Engineer: The target is the small subunit of exodeoxyribonuclease 7 from Bacillota, possibly just one domain of it: MDNKLKNIPFEKAIEDLESVVKKLEEGNLSLDDSLKYFKKGIELYKHCNNTLENAEGKVKLILENEENVEEVQFKENE

The starting design is a 68-residue minibinder: SSDKKKLLKLSDKFSKTLDKISDNLEKMLEKDPDNEEAKEIYSVIKEGIQKLKDLIKKLIEPMIKILN

Predicted starting complex, target first:
């Protein structure tokens, strides 16, 4: 189980989001193009946020599995 | 002006969502501070949260200027 957040979808989404931000900061875009890039940026943010929420869920499962295994063993011996 | 306030509220909502993830993970790790696997995953998530918070602010600031 590796740090997939570092390597593939999250890091690339961050790089793409950085590119969108740079385009908007340059100020050379028409209003229509600025809205298209902004929409792309919001989509990238939502993807990154979902990725972080999934990783949070994996941490929760790791910690809960340790507790659940111990609790189940005690109840079975009762 | 009204659009500016809406964009600033959006930025704040996104940042607070990310802060909630970080806060939840810190509380869970305080209960099990010896879990090195969870610590490693948290370190990656925390770095990603900070990068994403910075980027969402930079995404919204230019739009405020463009909509003025």
């Amino acid at each position: 189980m590796d740090n997939k957040l570092k390597n593939i979808p999250f890091e690339k989404a961050i790089e793409d989001l950085e590119s969108v931000v740079k385009k908007l900061e340059e100020g050379n875009l028409s209003l229509d193009d600025s809205l298209k890039y902004f929409k792309k940026g919001i989509e990238l943010y939502k993807h990154c946020n979902n990725t972080l929420e999934n990783a949070e869920g994996k941490v929760k499962l790791i910690l809960e599995n340790e507790e659940n295994v111990e609790e189940v063993q005690f109840k079975e011996n009762e | 002006s009204s659009d500016k306030k809406k964009l600033l509220k959006l930025s704040d909502k996104f940042s607070k969502t990310l802060d909630k993830i970080s806060d939840n993970l810190e509380k869970m790790l305080e209960k099990d501070p010896d879990n090195e696997e969870a610590k490693e995953i948290y370190s990656v998530i925390k770095e990603g949260i900070q990068k994403l918070k910075d980027l969402i602010k930079k995404l919204i600031e230019p739009m405020i200027k463009i909509l003025n």

How does it sit?

Analyst: All structures and outcomes here are computed predictions, with no experimental check. The binder lays two helices against the target. On helix 1, F14 rests on target I42 and Y45, while I21, N24 and L25 gather around target E56. The connecting loop covers target L63. Helix 2 runs back along a largely hydrophobic surface, placing L59 among target V21, F38, G41 and I42.

Engineer: What does K58->R do on the binder's helix 2?

Analyst: The predicted effect is positive, and this mutant becomes the running best. Arginine keeps lysine's packing against target V21 and adds a salt bridge to target E25, which plausibly explains the gain. Binder K51 also picks up target I14.

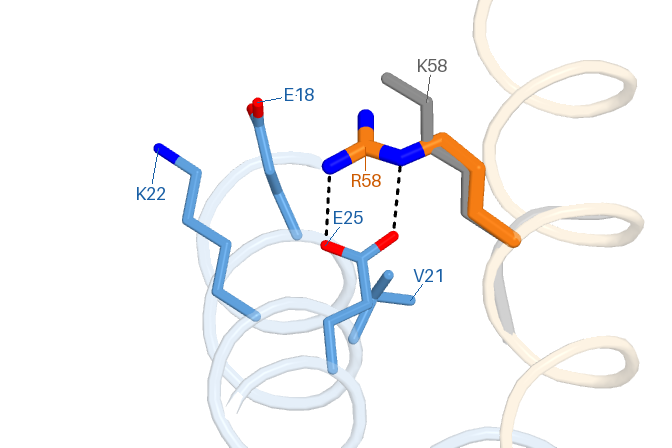
Binder K58->R, with the old side chain gray, the new one orange, and target E18, V21, K22 and E25 blue. Here and below, any dashes link polar atoms that lie close in one sampled model; only those that persist from model to model count as bonds in the text.

Engineer: And L59->F with I60->N?

Analyst: That mutant is predicted to bind far more weakly than the running best. Phenylalanine keeps leucine's partners and adds target L24 and Y45, but asparagine loses isoleucine's contact with target F38. Binder F14 also loses its backbone hydrogen bond to target Y45. Crowding and lost hydrophobic cover could both contribute.

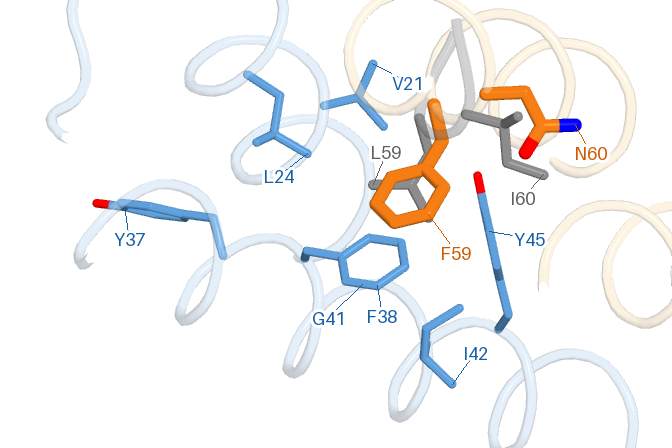
Binder L59->F and I60->N with target V21, L24, F38, I42 and Y45.

Engineer: What about I49->Q and K51->M, also on helix 2?

Analyst: They are predicted to destabilize the complex greatly. Position 49 still grazes target L52, and position 51 still meets target I14. Binder L18 loses target Y45, but the contacts hardly explain so large a drop.

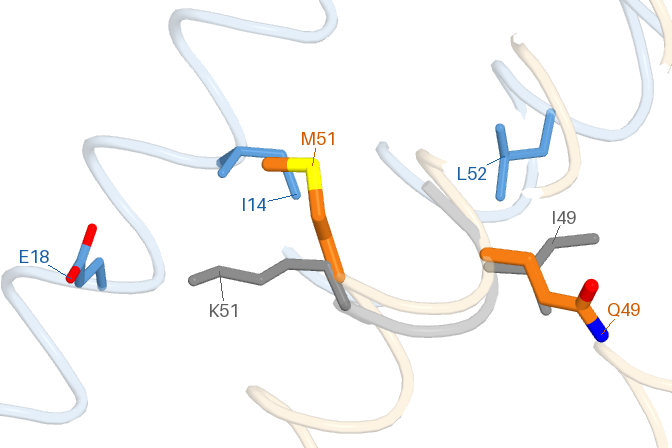
Binder K51->M and I49->Q with target I14, E18 and L52.

Engineer: How does M28->Y with I56->V fare?

Analyst: It is predicted to bind more tightly, and both mutations carry forward. Late in helix 1, methionine lies against target K60 and L63. Tyrosine keeps K60 and trades L63 for packing and a hydrogen bond with target E56. Valine, like isoleucine, touches target Y45. The new bond is a plausible cause, though neither mutation is tested alone.

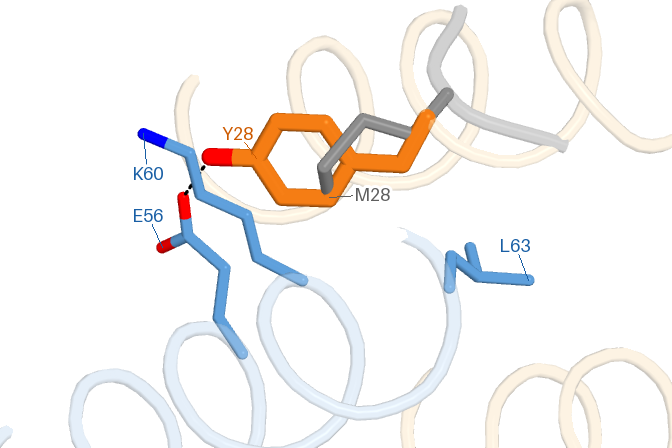
Binder M28->Y with target E56, K60 and L63.

Engineer: What comes of K6->E and T17->D on helix 1?

Analyst: The pair is predicted to stabilize the complex and joins the running best. Position 6 has no steady target contact either way. Aspartate brushes target Y45 and N49 as threonine does, dropping a faint touch on target E53. These contacts don't explain the gain.

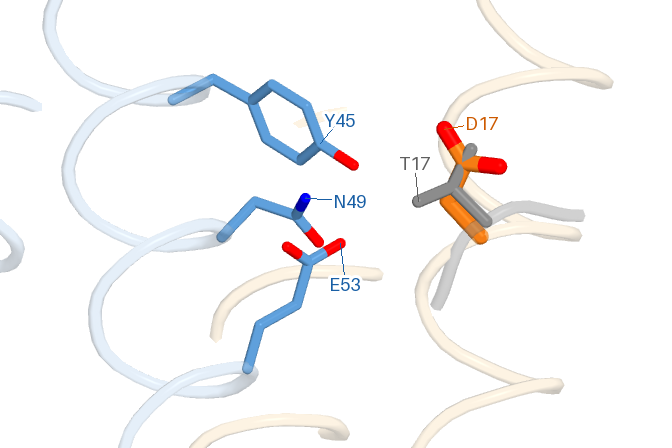
Binder T17->D with target Y45, N49 and E53.

Engineer: Take F14->L with L59->V.

Analyst: The predicted effect is negative. Leucine at 14 holds target Y45 but lets go of I42. Valine at 59 keeps target F38 and G41 and gains L24, but loses V21 and I42. The smaller side chains probably leave this hydrophobic patch underfilled.

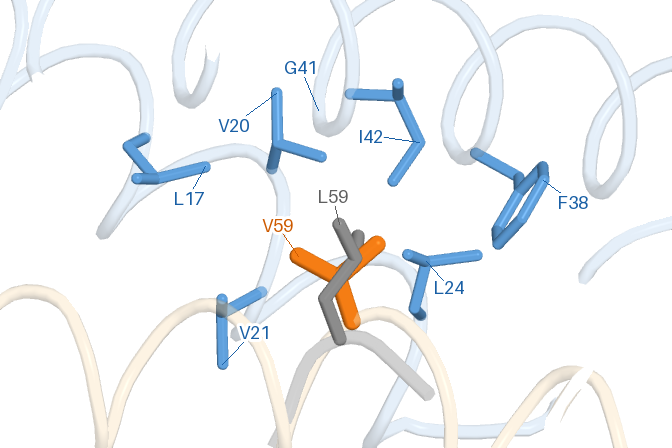
Binder L59->V with target V21, L24, F38, G41 and I42.

Engineer: And Y28->I with L29->I?

Analyst: This mutant is predicted to bind more weakly. Isoleucine at 28 lies against target K60 and L63, giving up tyrosine's packing and hydrogen bond with target E56. Position 29 only skims target L63 either way. Like methionine, isoleucine has no hydroxyl to offer that glutamate, which may account for the loss.

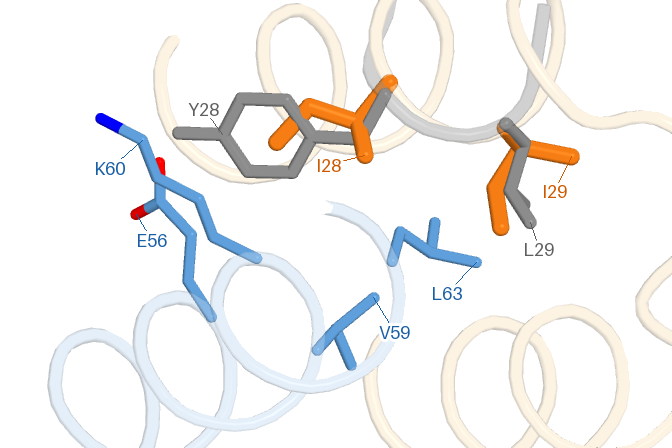
Binder Y28->I and L29->I with target E56, V59, K60 and L63.

Engineer: What does M63->F do alone, near the end of helix 2?

Analyst: It is predicted to destabilize the complex severely. The ring keeps methionine's contacts with target S34 and F38 and adds L24 and L35, while binder P62 loses target E25. A rigid ring may fit poorly where a flexible chain can adapt, even though it touches more of the target.

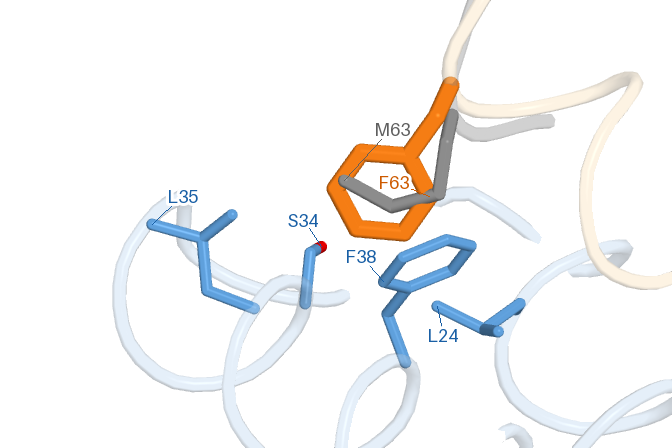
Binder M63->F with target L24, S34, L35 and F38.

Engineer: How about F14->Y with N35->H?

Analyst: The predicted effect is about neutral, so the running best stands. Tyrosine reproduces phenylalanine's contacts with target I42 and Y45. In the loop, histidine keeps target L63 and exchanges asparagine's hydrogen bond to target E66 for packing on I62 and E66, perhaps an even trade.

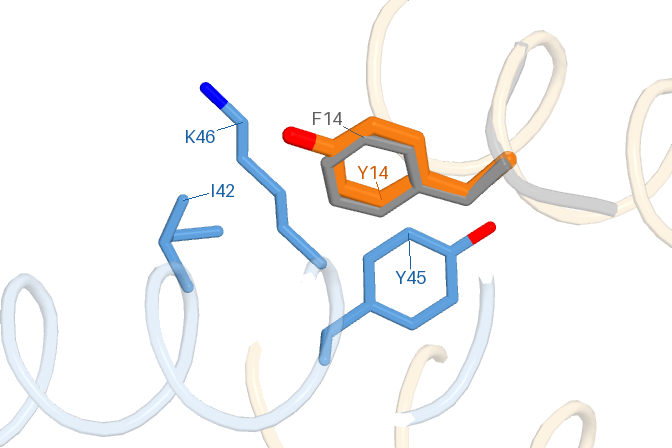
Binder F14->Y with target I42, Y45 and K46.

Engineer: And F14->L with E40->A?

Analyst: It is predicted to bind about as tightly, and isn't carried forward. Leucine again keeps target Y45 and loses I42, while position 40 has no lasting contact before or after. That suggests L59->V is the costlier mutation in the earlier pairing with F14->L.

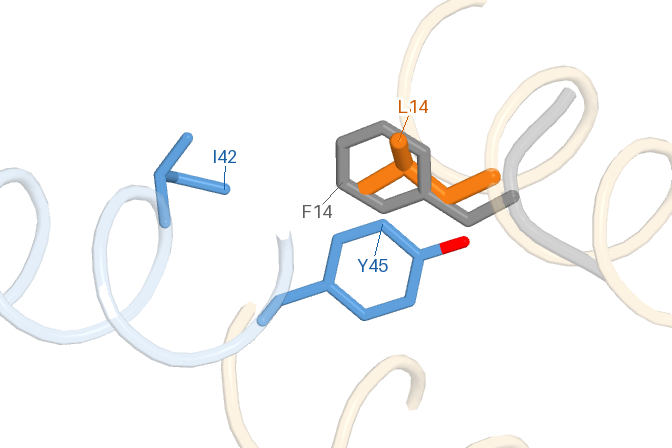
Binder F14->L with target I42 and Y45.

Engineer: What happens with E40->M and E47->Q?

Analyst: Predicted binding is essentially unchanged, and so is the running best. Neither helix 2 position engages the target steadily with either side chain, which probably explains why removing these charges matters little.

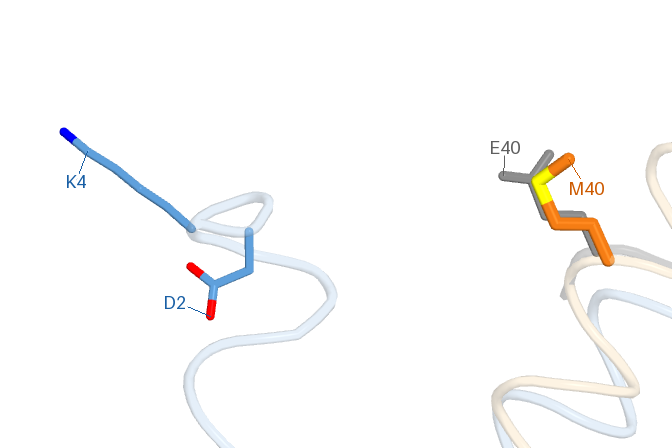
Binder E40->M with target D2 and K4.

Engineer: What about D17->M and I21->R on helix 1?

Analyst: Together they are predicted to destabilize the complex. Position 17 still only grazes target Y45 and N49. Arginine retains isoleucine's packing on target L52 and E53, replaces that on E56 with a salt bridge, and hydrogen-bonds to N49. Meanwhile, binder L59 loses target I42. The new polar bonds may not repay the cost of partly burying a charge, although the mutations aren't separated.

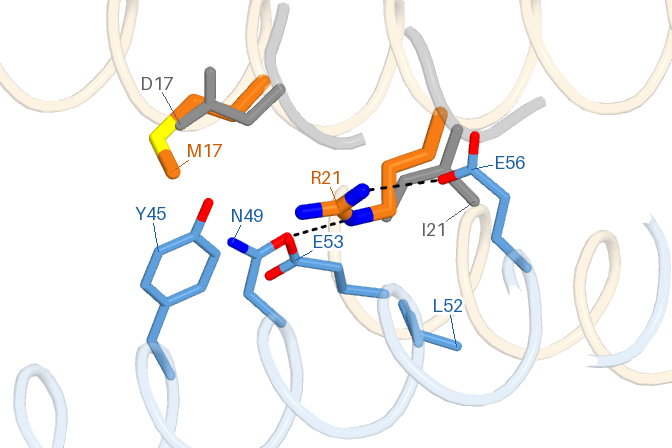
Binder I21->R and D17->M with target Y45, N49, L52, E53 and E56.

Engineer: How does N35->D with L59->F compare?

Analyst: The predicted effect is negative. Aspartate loses asparagine's hydrogen bond to target E66 and puts a like charge beside it. Phenylalanine again adds target L24 to leucine's contacts, while binder L18 loses target Y45. Repulsion, crowding or both could be responsible.

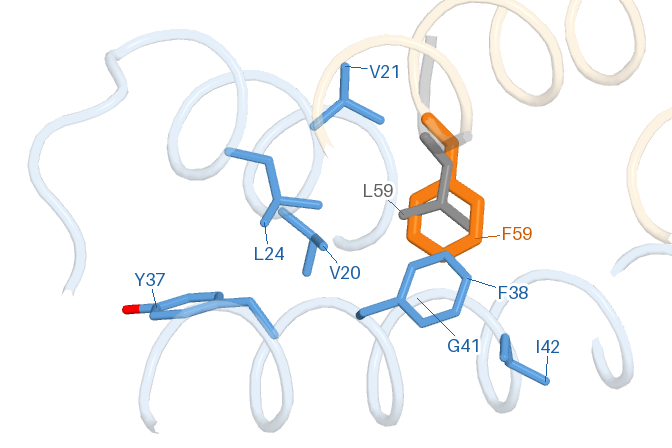
Binder L59->F with target V21, L24, F38, G41 and I42.

Engineer: And L29->N with I45->L?

Analyst: That mutant is predicted to bind more weakly. Asparagine gives up a light touch on target L63, while leucine at 45 keeps target A55 and adds target L52. The contacts offer no clear cause, though asparagine's poor helix propensity might unsettle the end of helix 1.

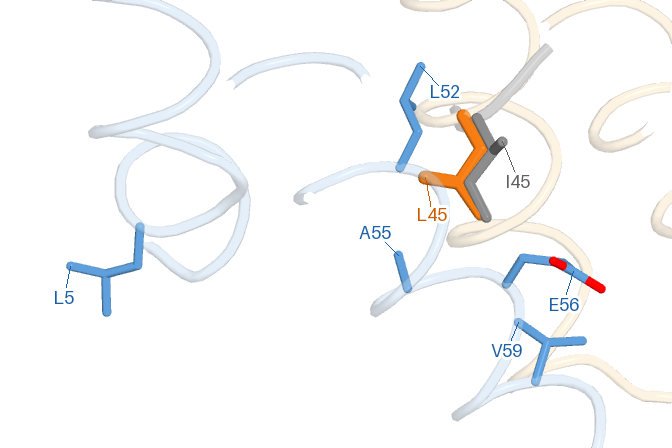
Binder I45->L with target L52, A55, E56 and V59.

Engineer: What do F14->Y and L59->K do together?

Analyst: Their predicted effect is strongly negative. Neither new residue can be placed with confidence, so there are no contacts to compare. Since F14->Y is tolerated in another pairing, the likelier culprit is lysine, which brings a charge to leucine's hydrophobic site around target V21, F38 and I42.

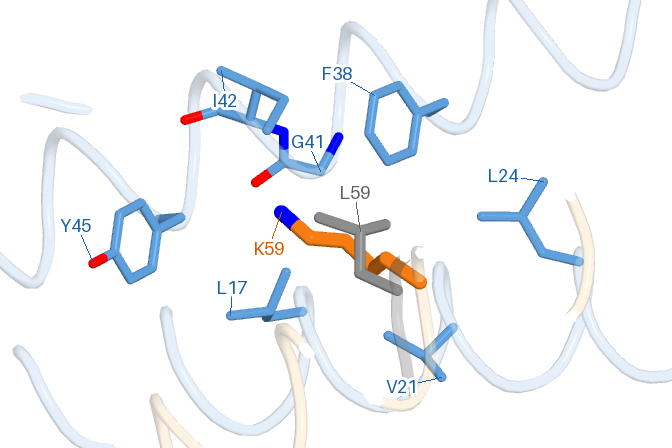
Binder L59->K with target V21, L24, F38, G41 and I42.

Engineer: And F14->D with L59->F?

Analyst: The mutant is predicted to bind much more weakly. Aspartate touches and hydrogen-bonds to target Y45 but lacks the old ring's contact with I42. Phenylalanine at 59 again reaches target L24, and binder I60 loses target F38. A charge beside the hydrophobic patch may compound a poor fit at 59.

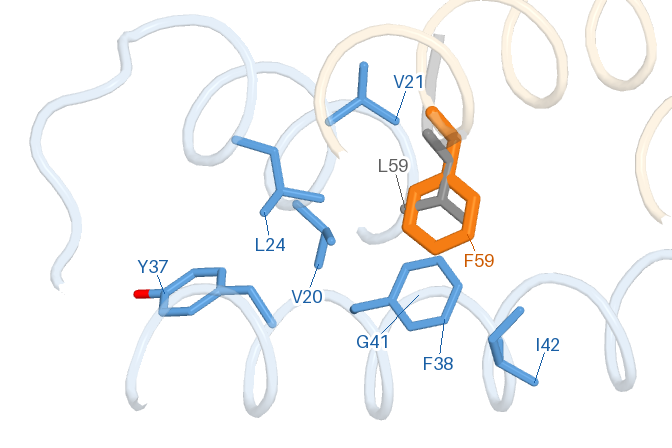
Binder L59->F with target V20, V21, L24, Y37, F38 and I42.

Engineer: What about binder I21->F with L52->I?

Analyst: They are predicted to destabilize the complex. Phenylalanine keeps the same partners, target L52, E53 and E56. Isoleucine holds target Y45 and C48 and adds target I14 and L52, but binder L55 loses target I14 and binder L59 loses target I42. The altered shapes may disturb neighbouring packing.

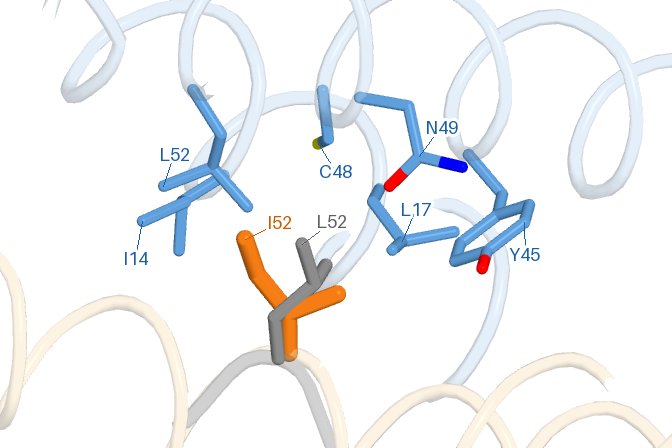
Binder L52->I with target I14, Y45, C48 and L52.

Engineer: How does D17->S with I45->L fare?

Analyst: The predicted effect is roughly neutral, leaving the running best in place. Serine turns a glancing contact with target N49 into a hydrogen bond, and position 45 stays on target A55. Binder R58 gains a salt bridge to target E18 while binder L59 loses target I42, so gains and losses may cancel. The apparent tolerance of I45->L points to L29->N as the liability in their earlier pairing.

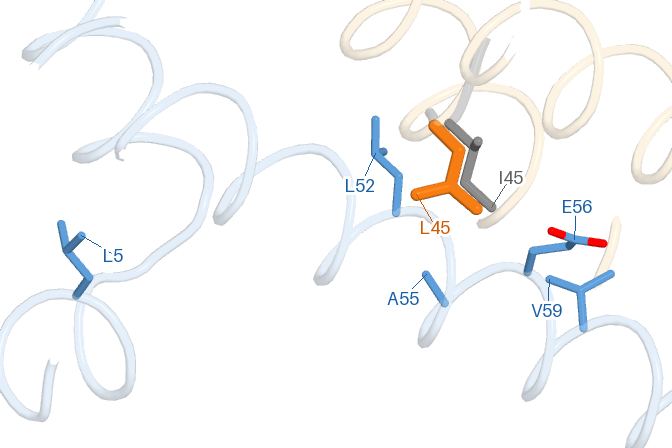
Binder I45->L with target L5, L52, A55, E56 and V59.

Engineer: Which design is best overall?

Analyst: The one carrying K6->E, T17->D, M28->Y, I56->V and K58->R. It is predicted to bind far more tightly than the start, with a confidently modelled interface: SSDKKELLKLSDKFSKDLDKISDNLEKYLEKDPDNEEAKEIYSVIKEGIQKLKDLVKRLIEPMIKILN

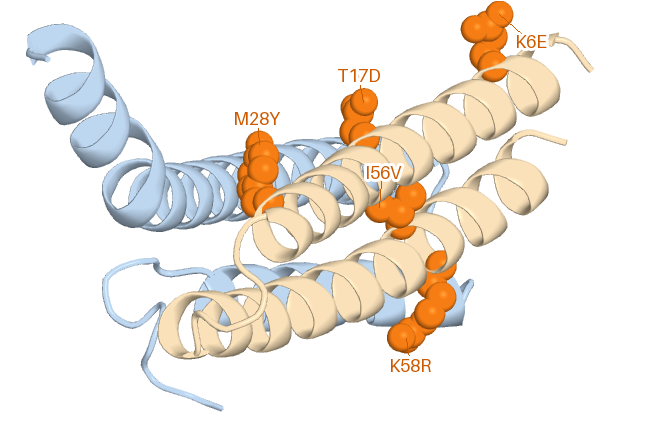
The whole final complex, with the target pale blue, the binder pale orange and side chains that differ from the start as orange spheres.

Engineer: So what does this target want from a binder?

Analyst: The predictions favor a closely fitted hydrophobic face with polar partners for the target's glutamates. On the binder, that means leucine at 59 against target V21, F38 and I42, with I60 and flexible M63 covering target F38. Binder F14, L52 and V56 surround target Y45, and tyrosine or leucine also seems acceptable at 14. Isoleucine suits binder position 21, and either isoleucine or leucine appears to serve at 45.

The favored polar pairings are binder R58 with target E25 and binder Y28 with target E56, along with asparagine or histidine at binder 35 beside target E66.

The predictions disfavor phenylalanine at binder 63 most directly. From paired mutations, and so less certainly, they also argue against a larger, smaller or charged residue at 59, aspartate at 14 or 35, bulky replacements at 21, and polar substitutes for the hydrophobic residues at 29, 49 and 60. Added contacts alone are a poor guide, since several mutants gain them and are still predicted to bind more weakly.